The starting design is a 79-residue minibinder set against a uracil-DNA glycosylase-like domain-containing protein from Actinomycetes. Nothing here was measured: all structures and effects on binding are computed predictions.

Target sequence: MNDWVERLRERLGDAESVPWFDPAAGGTEARSLFLLEAPGQKSMGAEAPLRRTGSGIISIDNDDPTAQNCWTLRAEAGLPYRESLHWNIVPWYLGTADRIAAPGRTEIQRAAPFLHEVISMLPKLEVVVPMGRKAQAGWAAYQERYAPAVHTLTTWHPSPRVFASRPAARQEILDVLRRAADLLDVDVPPAEGD

Starting design: SLGGRLTWAELAREAAQRGIVFADAYNFFHHSGDGDDDDEDAGEEEVTKEELERLIADAAEQNPKMQAILEELLDLYFN

Folding the sequences together gives this model.
Amino acid sequence: MNDWVERLRERLGDAESVPWFDPAAGGTEARSLFLLEAPGQKSMGAEAPLRRTGSGIISIDNDDPTAQNCWTLRAEAGLPYRESLHWNIVPWYLGTADRIAAPGRTEIQRAAPFLHEVISMLPKLEVVVPMGRKAQAGWAAYQERYAPAVHTLTTWHPSPRVFASRPAARQEILDVLRRAADLLDVDVPPAEGD
Amino acid sequence: SLGGRLTWAELAREAAQRGIVFADAYNFFHHSGDGDDDDEDAGEEEVTKEELERLIADAAEQNPKMQAILEELLDLYFN
């Protein structure tokens, strides 16, 4: 999958605008795909134009609050890290050195063929989970165009702001991830007391 | 803040002024574009006391520097 990232960077003319897939995650073995809207700055490498210290990869093992929430909730739901993949509707960074931008309709439409190339590399994919309204809009636009043969489960964005503003959101995300595990026929560990 | 009003945009700015790097502030306060056409309206929404208290609890799990800053802002804006 990361050979594709290298080719995309060449096609875009920006060697570091697209972060790598996480080599420790599911890769081509992924049965579930979790989508956010676009890369954050913490996914950008140290050699990126922004000169920021980041992992250079899209991973829930990154040192940021949204990634940490995803890590905890995935583990609680019993979804194997090596059977999942995290990615974005738009594969390239949309911001500047001091601003992160959300994708609009034009950017979602431009990104859809690249998302199709990614989906085409995932022969075992059964479930896609767009998280948050921008990722849901991007996935809905993709589905209208390409009609993929996968289950779709939508849920909240896992940011601390979303959890603060909507106290039930964390549990609702967990319920969706548990439904994904059920669809994949994965053994779910007993829930711990909250 | 003039008049004691705290918005999500002001919260991000206050965190940055106190040494939270931009990426951490953005990731912590991200709304996922729940407004009409862009994120500007989401930043203009006011932060409630309850929201700030929940952010503090979440920060205690993940980012002690953020926790300390949010506790200072809670005292400044709501006490």

The binder's second helix lies across target Lys42, Pro65 and Ile100, while its fourth meets the stretch from Pro160 to Pro167. Its first and third helices reach target Arg161, and a loop runs past target His157 and Arg166.

## Candidate 1: D24G

Binder Asp24, in helix 2, forms a salt bridge with target Lys42. Is binding lost with D24G?

Prediction: Yes, modelled binding declines. The variant cannot be placed reliably on the target. Glycine removes the charge and probably loosens the helix, so Asp24 stays.

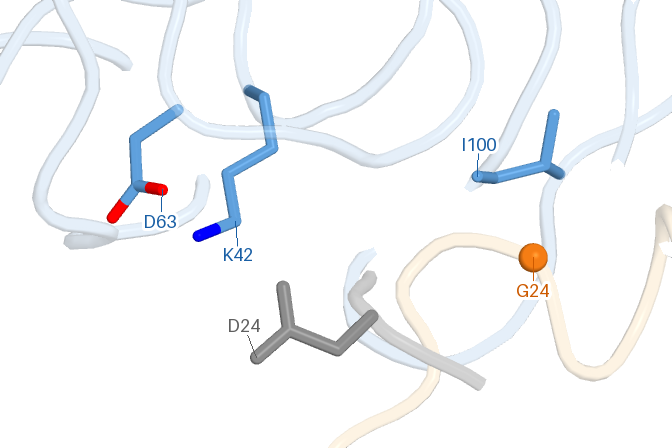
D24G on the earlier design's pose near target Lys42, with the old side chain gray, the new one orange and target residues blue. Here and below, any dashes link polar atoms that lie close in one sampled model; the discussion ignores those that don't recur across predictions.

## Candidate 2: G33P

Binder Gly33, in a loop, only grazes target Lys134. Does G33P strengthen, weaken or preserve binding?

Prediction: It strengthens binding, by this estimate, and becomes the running best. Pro33 nestles against target Trp156, Val162, Ser165 and Arg166. Binder His31 trades target Arg161 for hydrogen bonds to Glu37 and His157, while binder Phe28 and His30 lose backbone hydrogen bonds. Proline likely adds packing and stiffens the loop.

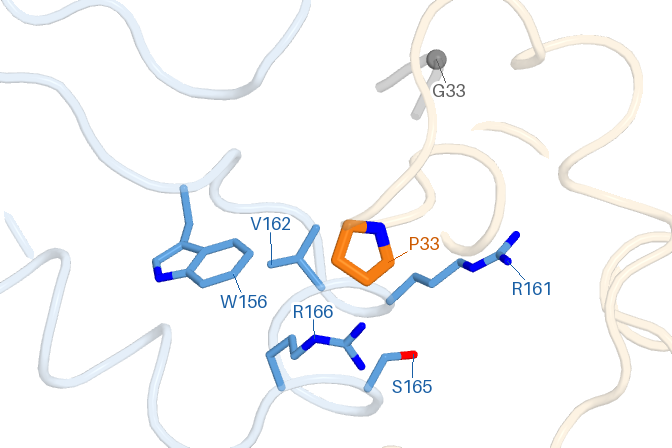
G33P near target Trp156, Val162, Ser165 and Arg166, with the old binder laid onto the new pose.

## Candidate 3: L55P

Binder Leu55, in helix 4, rests on target Pro160 and Ala164. Is this a worse binder after L55P than the running best?

Prediction: Yes, it is expected to bind far worse, and no dependable pose emerges. Within a helix, proline disrupts backbone hydrogen bonding, probably compounding the loss of leucine's nonpolar contact. Leu55 stays.

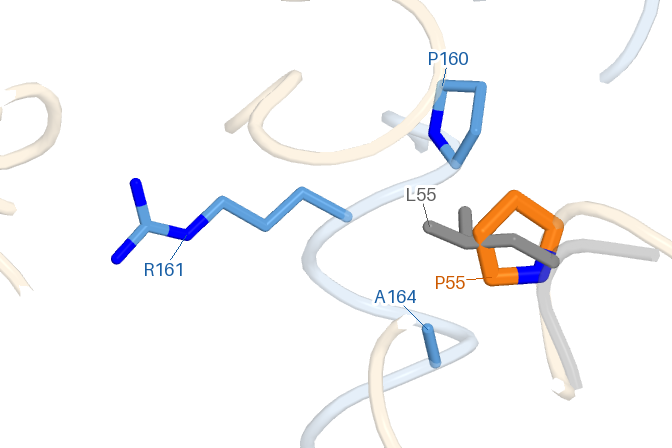
L55P on the earlier design's pose, near target Pro160 and Ala164.

## Candidate 4: F22H+N27D

In binder helix 2, Phe22 leans on target Asp98, and Asn27 has no stable partner. Does F22H+N27D represent an improvement in binding?

Prediction: Yes, a computed improvement, and both changes carry forward. His22 contacts target Arg99 and Ile100, hydrogen-bonding to the latter's backbone. Asp27 meets target Pro65, close to the like-charged Asp64. Binder Phe28 regains its backbone bond with target Arg161. Histidine's polar ring may help, though neither change is isolated here.

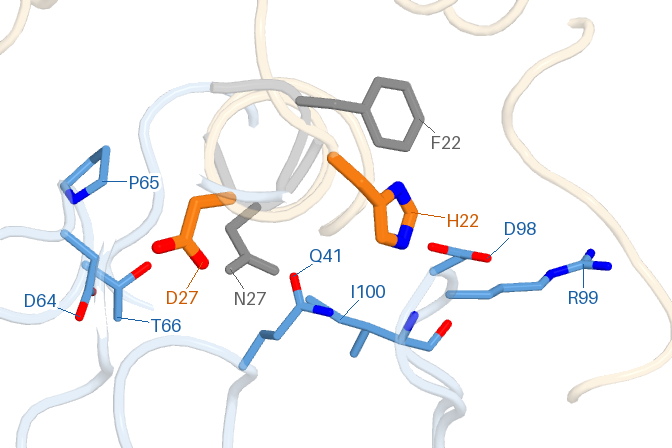
F22H+N27D beside target Asp64, Pro65, Arg99 and Ile100.

## Candidate 5: D27A

Binder Asp27 touches target Pro65 and lies near the negative Asp64. Any binding penalty from D27A?

Prediction: None is expected, and no bonus either. Ala27 still touches target Pro65, suggesting that the carboxylate brings little net benefit or cost. The running best keeps Asp27.

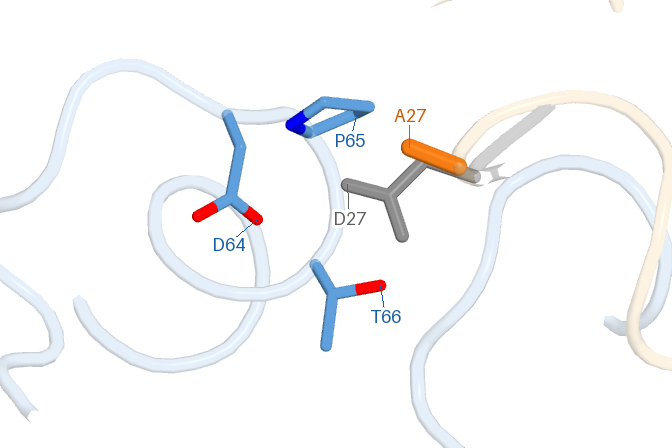
D27A beside target Asp64, Pro65 and Thr66.

## Candidate 6: W8K

Binder Trp8, in helix 1, lies against target Arg161. Is W8K an improvement over the running best?

Prediction: No, it is a large step backward in predicted binding, with no trustworthy placement. An aromatic face suits arginine's flat, positive end, whereas lysine would likely repel it. Trp8 stays.

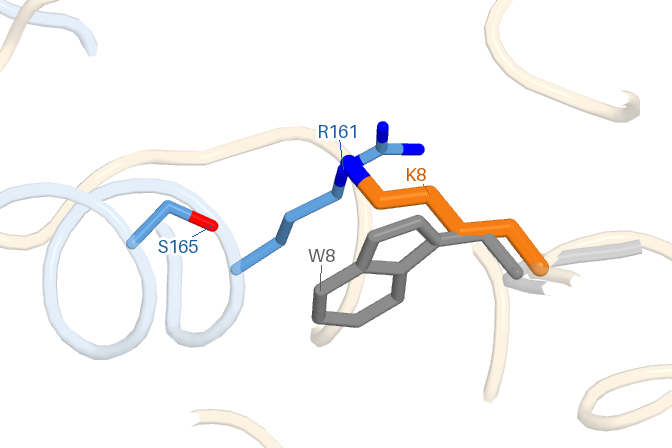
W8K on the earlier design's pose, near target Arg161 and Ser165.

## Candidate 7: P33Y

Binder Pro33 fits against target Trp156, Val162, Ser165 and Arg166. Is binding lost with P33Y?

Prediction: Yes, computed binding declines. Tyr33 makes no lasting contact, so this patch seems to prefer a compact, rigid ring to a larger aromatic one. Pro33 stays.

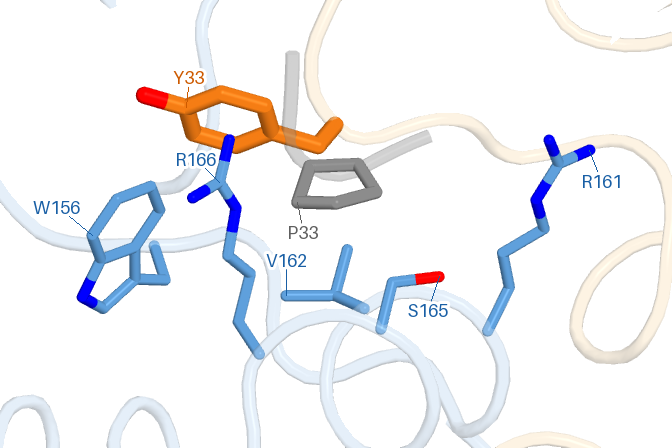
P33Y beside target Trp156, Val162, Ser165 and Arg166.

## Candidate 8: D27N+A42T

Binder Asp27 sits by target Asp64 and Pro65, while Ala42, in binder helix 3, makes a backbone hydrogen bond to target Arg161. Does D27N+A42T strengthen, weaken or preserve binding?

Prediction: It weakens binding, by this estimate, and neither change is kept. Asn27 hydrogen-bonds to target Thr66, and binder Asp41 pairs with target Arg161, but Thr42 loses contact. Branched threonine may unsettle the helix, although the two changes cannot be separated.

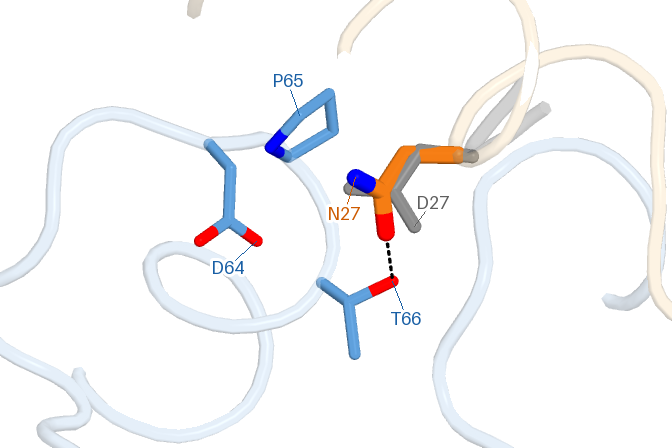
D27N beside target Asp64, Pro65 and Thr66.

## Candidate 9: H22M+D27K

Binder His22 engages target Arg99 and Ile100, and binder Asp27 lies near target Asp64. Is this a worse binder after H22M+D27K?

Prediction: Yes, it is modelled to bind far worse. Lys27 forms a salt bridge with target Asp64, but Met22 disengages, and binder Phe28 loses target Pro160 and Arg161. The new charge pair apparently cannot repay those losses. Both changes are dropped.

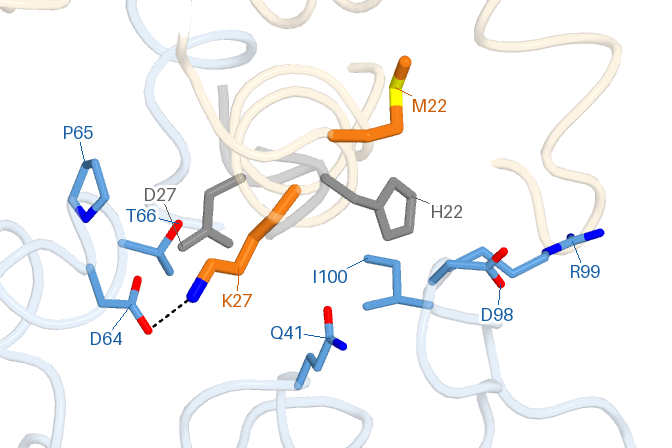
H22M+D27K beside target Asp64, Pro65, Arg99 and Ile100.

## Candidate 10: W8Y+E61N

Binder Trp8 contacts target Arg161, while Glu61, in binder helix 4, has no regular partner. Does W8Y+E61N represent an improvement in binding?

Prediction: No, a predicted regression, so neither is kept. Tyr8 still meets target Arg161, whose backbone bond shifts from binder Phe28 to Asp27. Asn61 only brushes target Gln68. The smaller ring may cover arginine less well, but E61N could also contribute.

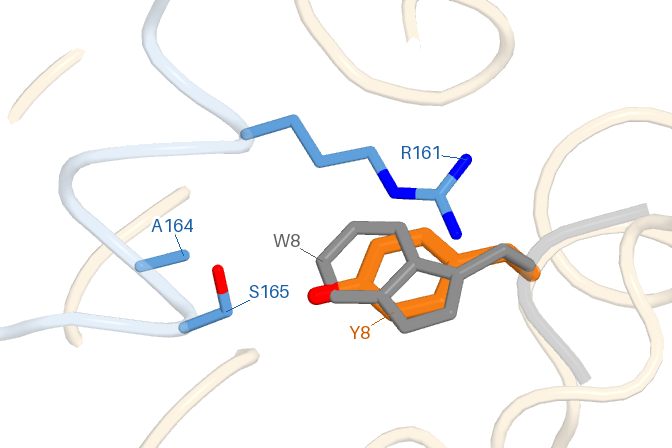
W8Y beside target Arg161, Ala164 and Ser165.

## Candidate 11: H22W

Binder His22 touches target Arg99 and hydrogen-bonds to the Ile100 backbone. Any binding penalty from H22W?

Prediction: Yes, a computed penalty. Trp22 merely skims target Gln41, Asp98 and Ile100. Its bulkier ring probably cannot reproduce histidine's hydrogen-bond geometry. His22 stays.

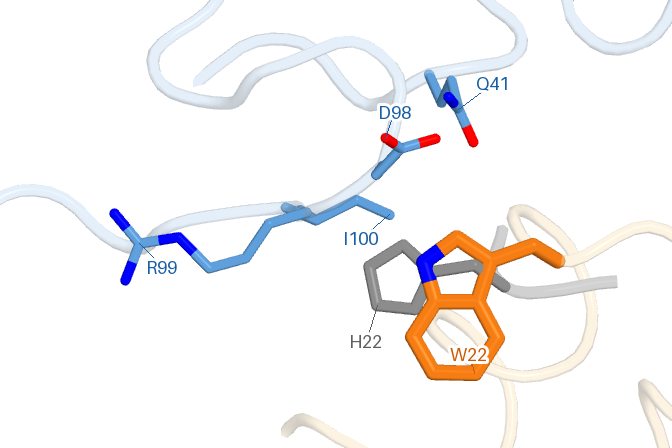
H22W beside target Gln41, Asp98, Arg99 and Ile100.

## Candidate 12: A16E+D58M

Binder Ala16, in helix 1, has no settled contact, and binder Asp58, in helix 4, grazes target Asn69, Pro160 and Phe163. Is A16E+D58M an improvement over the running best?

Prediction: Yes, a predicted improvement, and the new running best. Glu16 forms a salt bridge with target Arg99, which also gains a hydrogen bond with binder His22. Met58 settles onto target Pro160, Phe163 and Ala164. Charge pairing and nonpolar packing may both contribute.

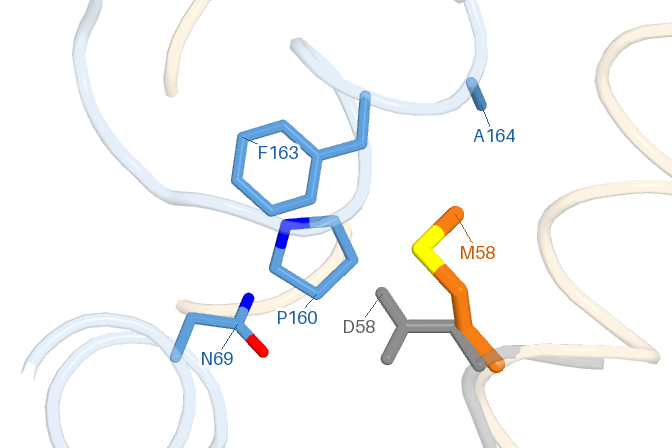
D58M beside target Pro160, Phe163 and Ala164.

## Candidate 13: Q62F

Binder Gln62, in helix 4, touches target Pro65 and hydrogen-bonds to Asn69. Is binding lost with Q62F?

Prediction: No, modelled binding is preserved. Phe62 lies along target Asp63, Asp64 and Pro65, and binder His31 bonds to target Glu37. These contacts may offset the lost hydrogen bond. The running best keeps Gln62.

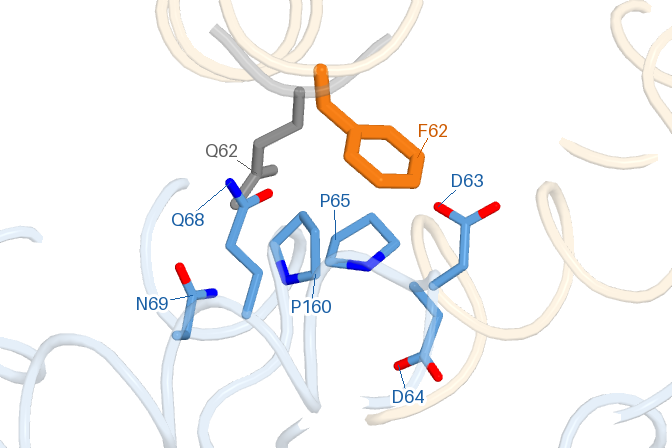
Q62F beside target Asp63, Asp64, Pro65 and Asn69.

## Candidate 14: Y26M+M58V

Binder Tyr26, in helix 2, rests on target Ile100, and binder Met58 covers target Pro160, Phe163 and Ala164. Does Y26M+M58V strengthen, weaken or preserve binding?

Prediction: It weakens binding, by this estimate, and is dropped. Met26 retains target Ile100, but Val58 reaches only Pro160. Binder Glu16 and His22 also lose target Arg99. Valine may be too short, though either change could be responsible.

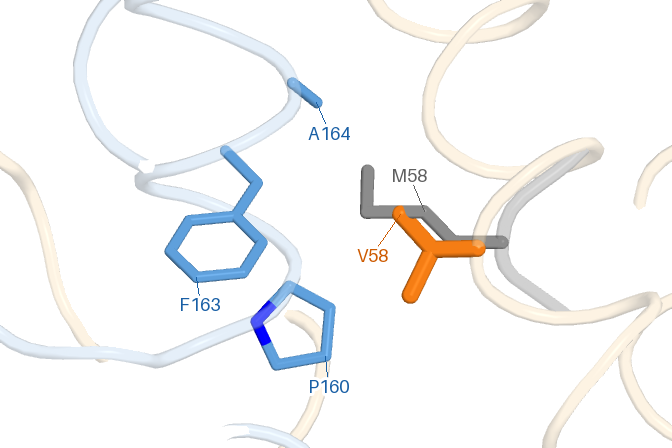
M58V beside target Pro160, Phe163 and Ala164.

## Candidate 15: E45F+Q62N

Binder Glu45, in a loop, forms a salt bridge with target Arg161, while binder Gln62 meets target Pro65 and Asn69. Is this a worse binder after E45F+Q62N?

Prediction: No, it is expected to bind about the same. Phe45 hardly reaches target Arg161, and Asn62 hydrogen-bonds to target Gln68. The salt bridge seems dispensable, unless the changes offset each other. Neither carries forward.

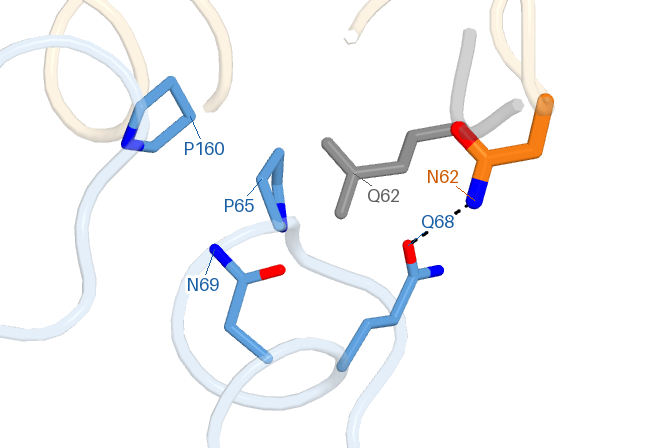
Q62N beside target Pro65, Gln68 and Asn69.

## Candidate 16: A42Q

Binder Ala42 makes a backbone hydrogen bond to target Arg161. Does A42Q represent an improvement in binding?

Prediction: No; computed binding is neither better nor worse. Gln42 keeps the bond, probably because glutamine, like alanine, suits a helical backbone. Ala42 stays.

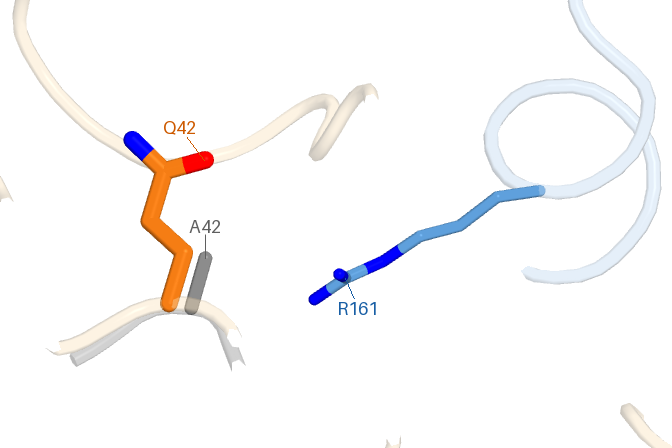
A42Q beside target Arg161.

## Candidate 17: E16D

Binder Glu16 pairs with target Arg99. Any binding penalty from E16D?

Prediction: Yes, a modelled penalty. Asp16 finds no consistent partner, and binder His22 loses its hydrogen bond to target Arg99. With the charge unchanged, the shorter reach is the likely cause. Glu16 stays.

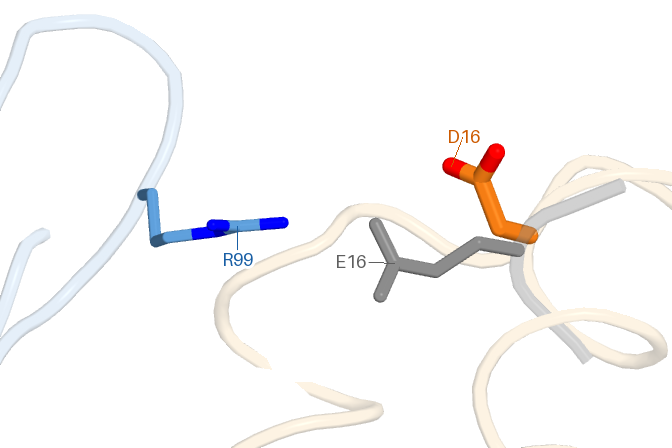
E16D beside target Arg99.

## Candidate 18: E16Y+R54A

Binder Glu16 pairs with target Arg99. Binder Arg54, in helix 4, lies against target Ala164 and Pro167 and hydrogen-bonds to the Ala164 backbone. Is E16Y+R54A an improvement over the running best?

Prediction: No, predicted binding takes a large step backward. Tyr16 disengages, and Ala54 retains only a contact with target Ala164. Binder Asp24 switches from target Lys42 to Arg52, suggesting that removing both polar anchors shifts the binder. Neither change is kept.

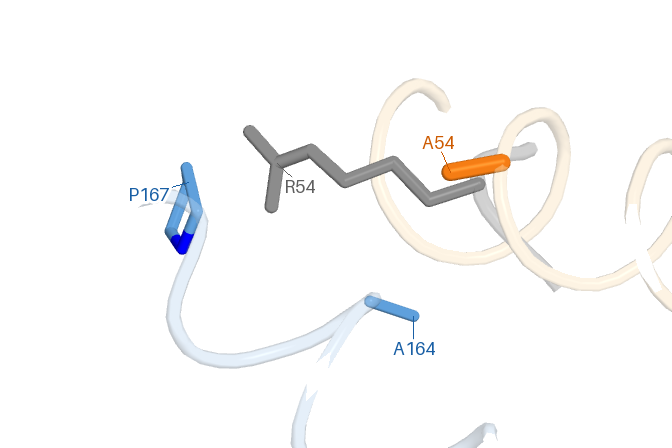
R54A beside target Ala164 and Pro167.

## The overall best

Candidate 12 is the overall best. It carries A16E+F22H+N27D+G33P+D58M and is predicted to bind far better than the start, with a confidently modelled interface.

Final sequence: SLGGRLTWAELAREAEQRGIVHADAYDFFHHSPDGDDDDEDAGEEEVTKEELERLIAMAAEQNPKMQAILEELLDLYFN

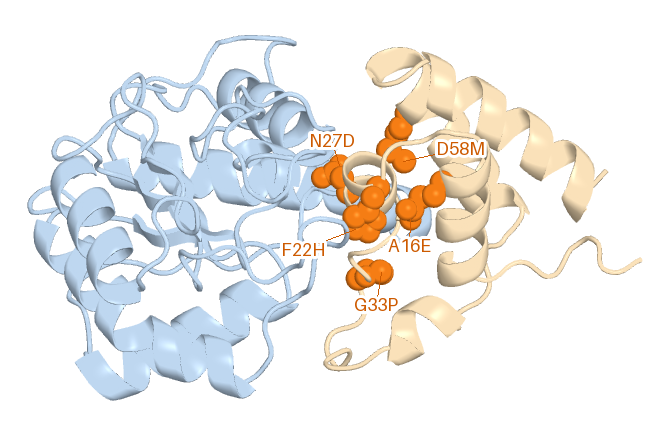
The final complex, with the target pale blue, the binder pale orange and side chains that differ from the start as orange spheres.

## What this target wants

The predictions favor a broad aromatic ring at binder position 8, against target Arg161, and a compact proline at 33, against target Trp156 and Val162. They also favor nonpolar side chains with enough reach, binder Leu55 and Met58, over the target's Pro160, Phe163 and Ala164 patch.

Around these, the preferred polar contacts are binder Asp24 with target Lys42, the long acidic Glu16 with target Arg99, and His22 with the backbone of target Ile100. Binder Arg54 looks worth keeping, although it, like Met58, is judged only through paired changes. Binder positions 27, 42, 45 and 62 each tolerate at least one replacement.

The predictions disfavor glycine or proline at the helical contacts tested, lysine facing target Arg161, bulky rings at binder positions 22 and 33, and a shorter acid at 16. A new salt bridge is no guarantee of better predicted binding when established contacts are lost along with it.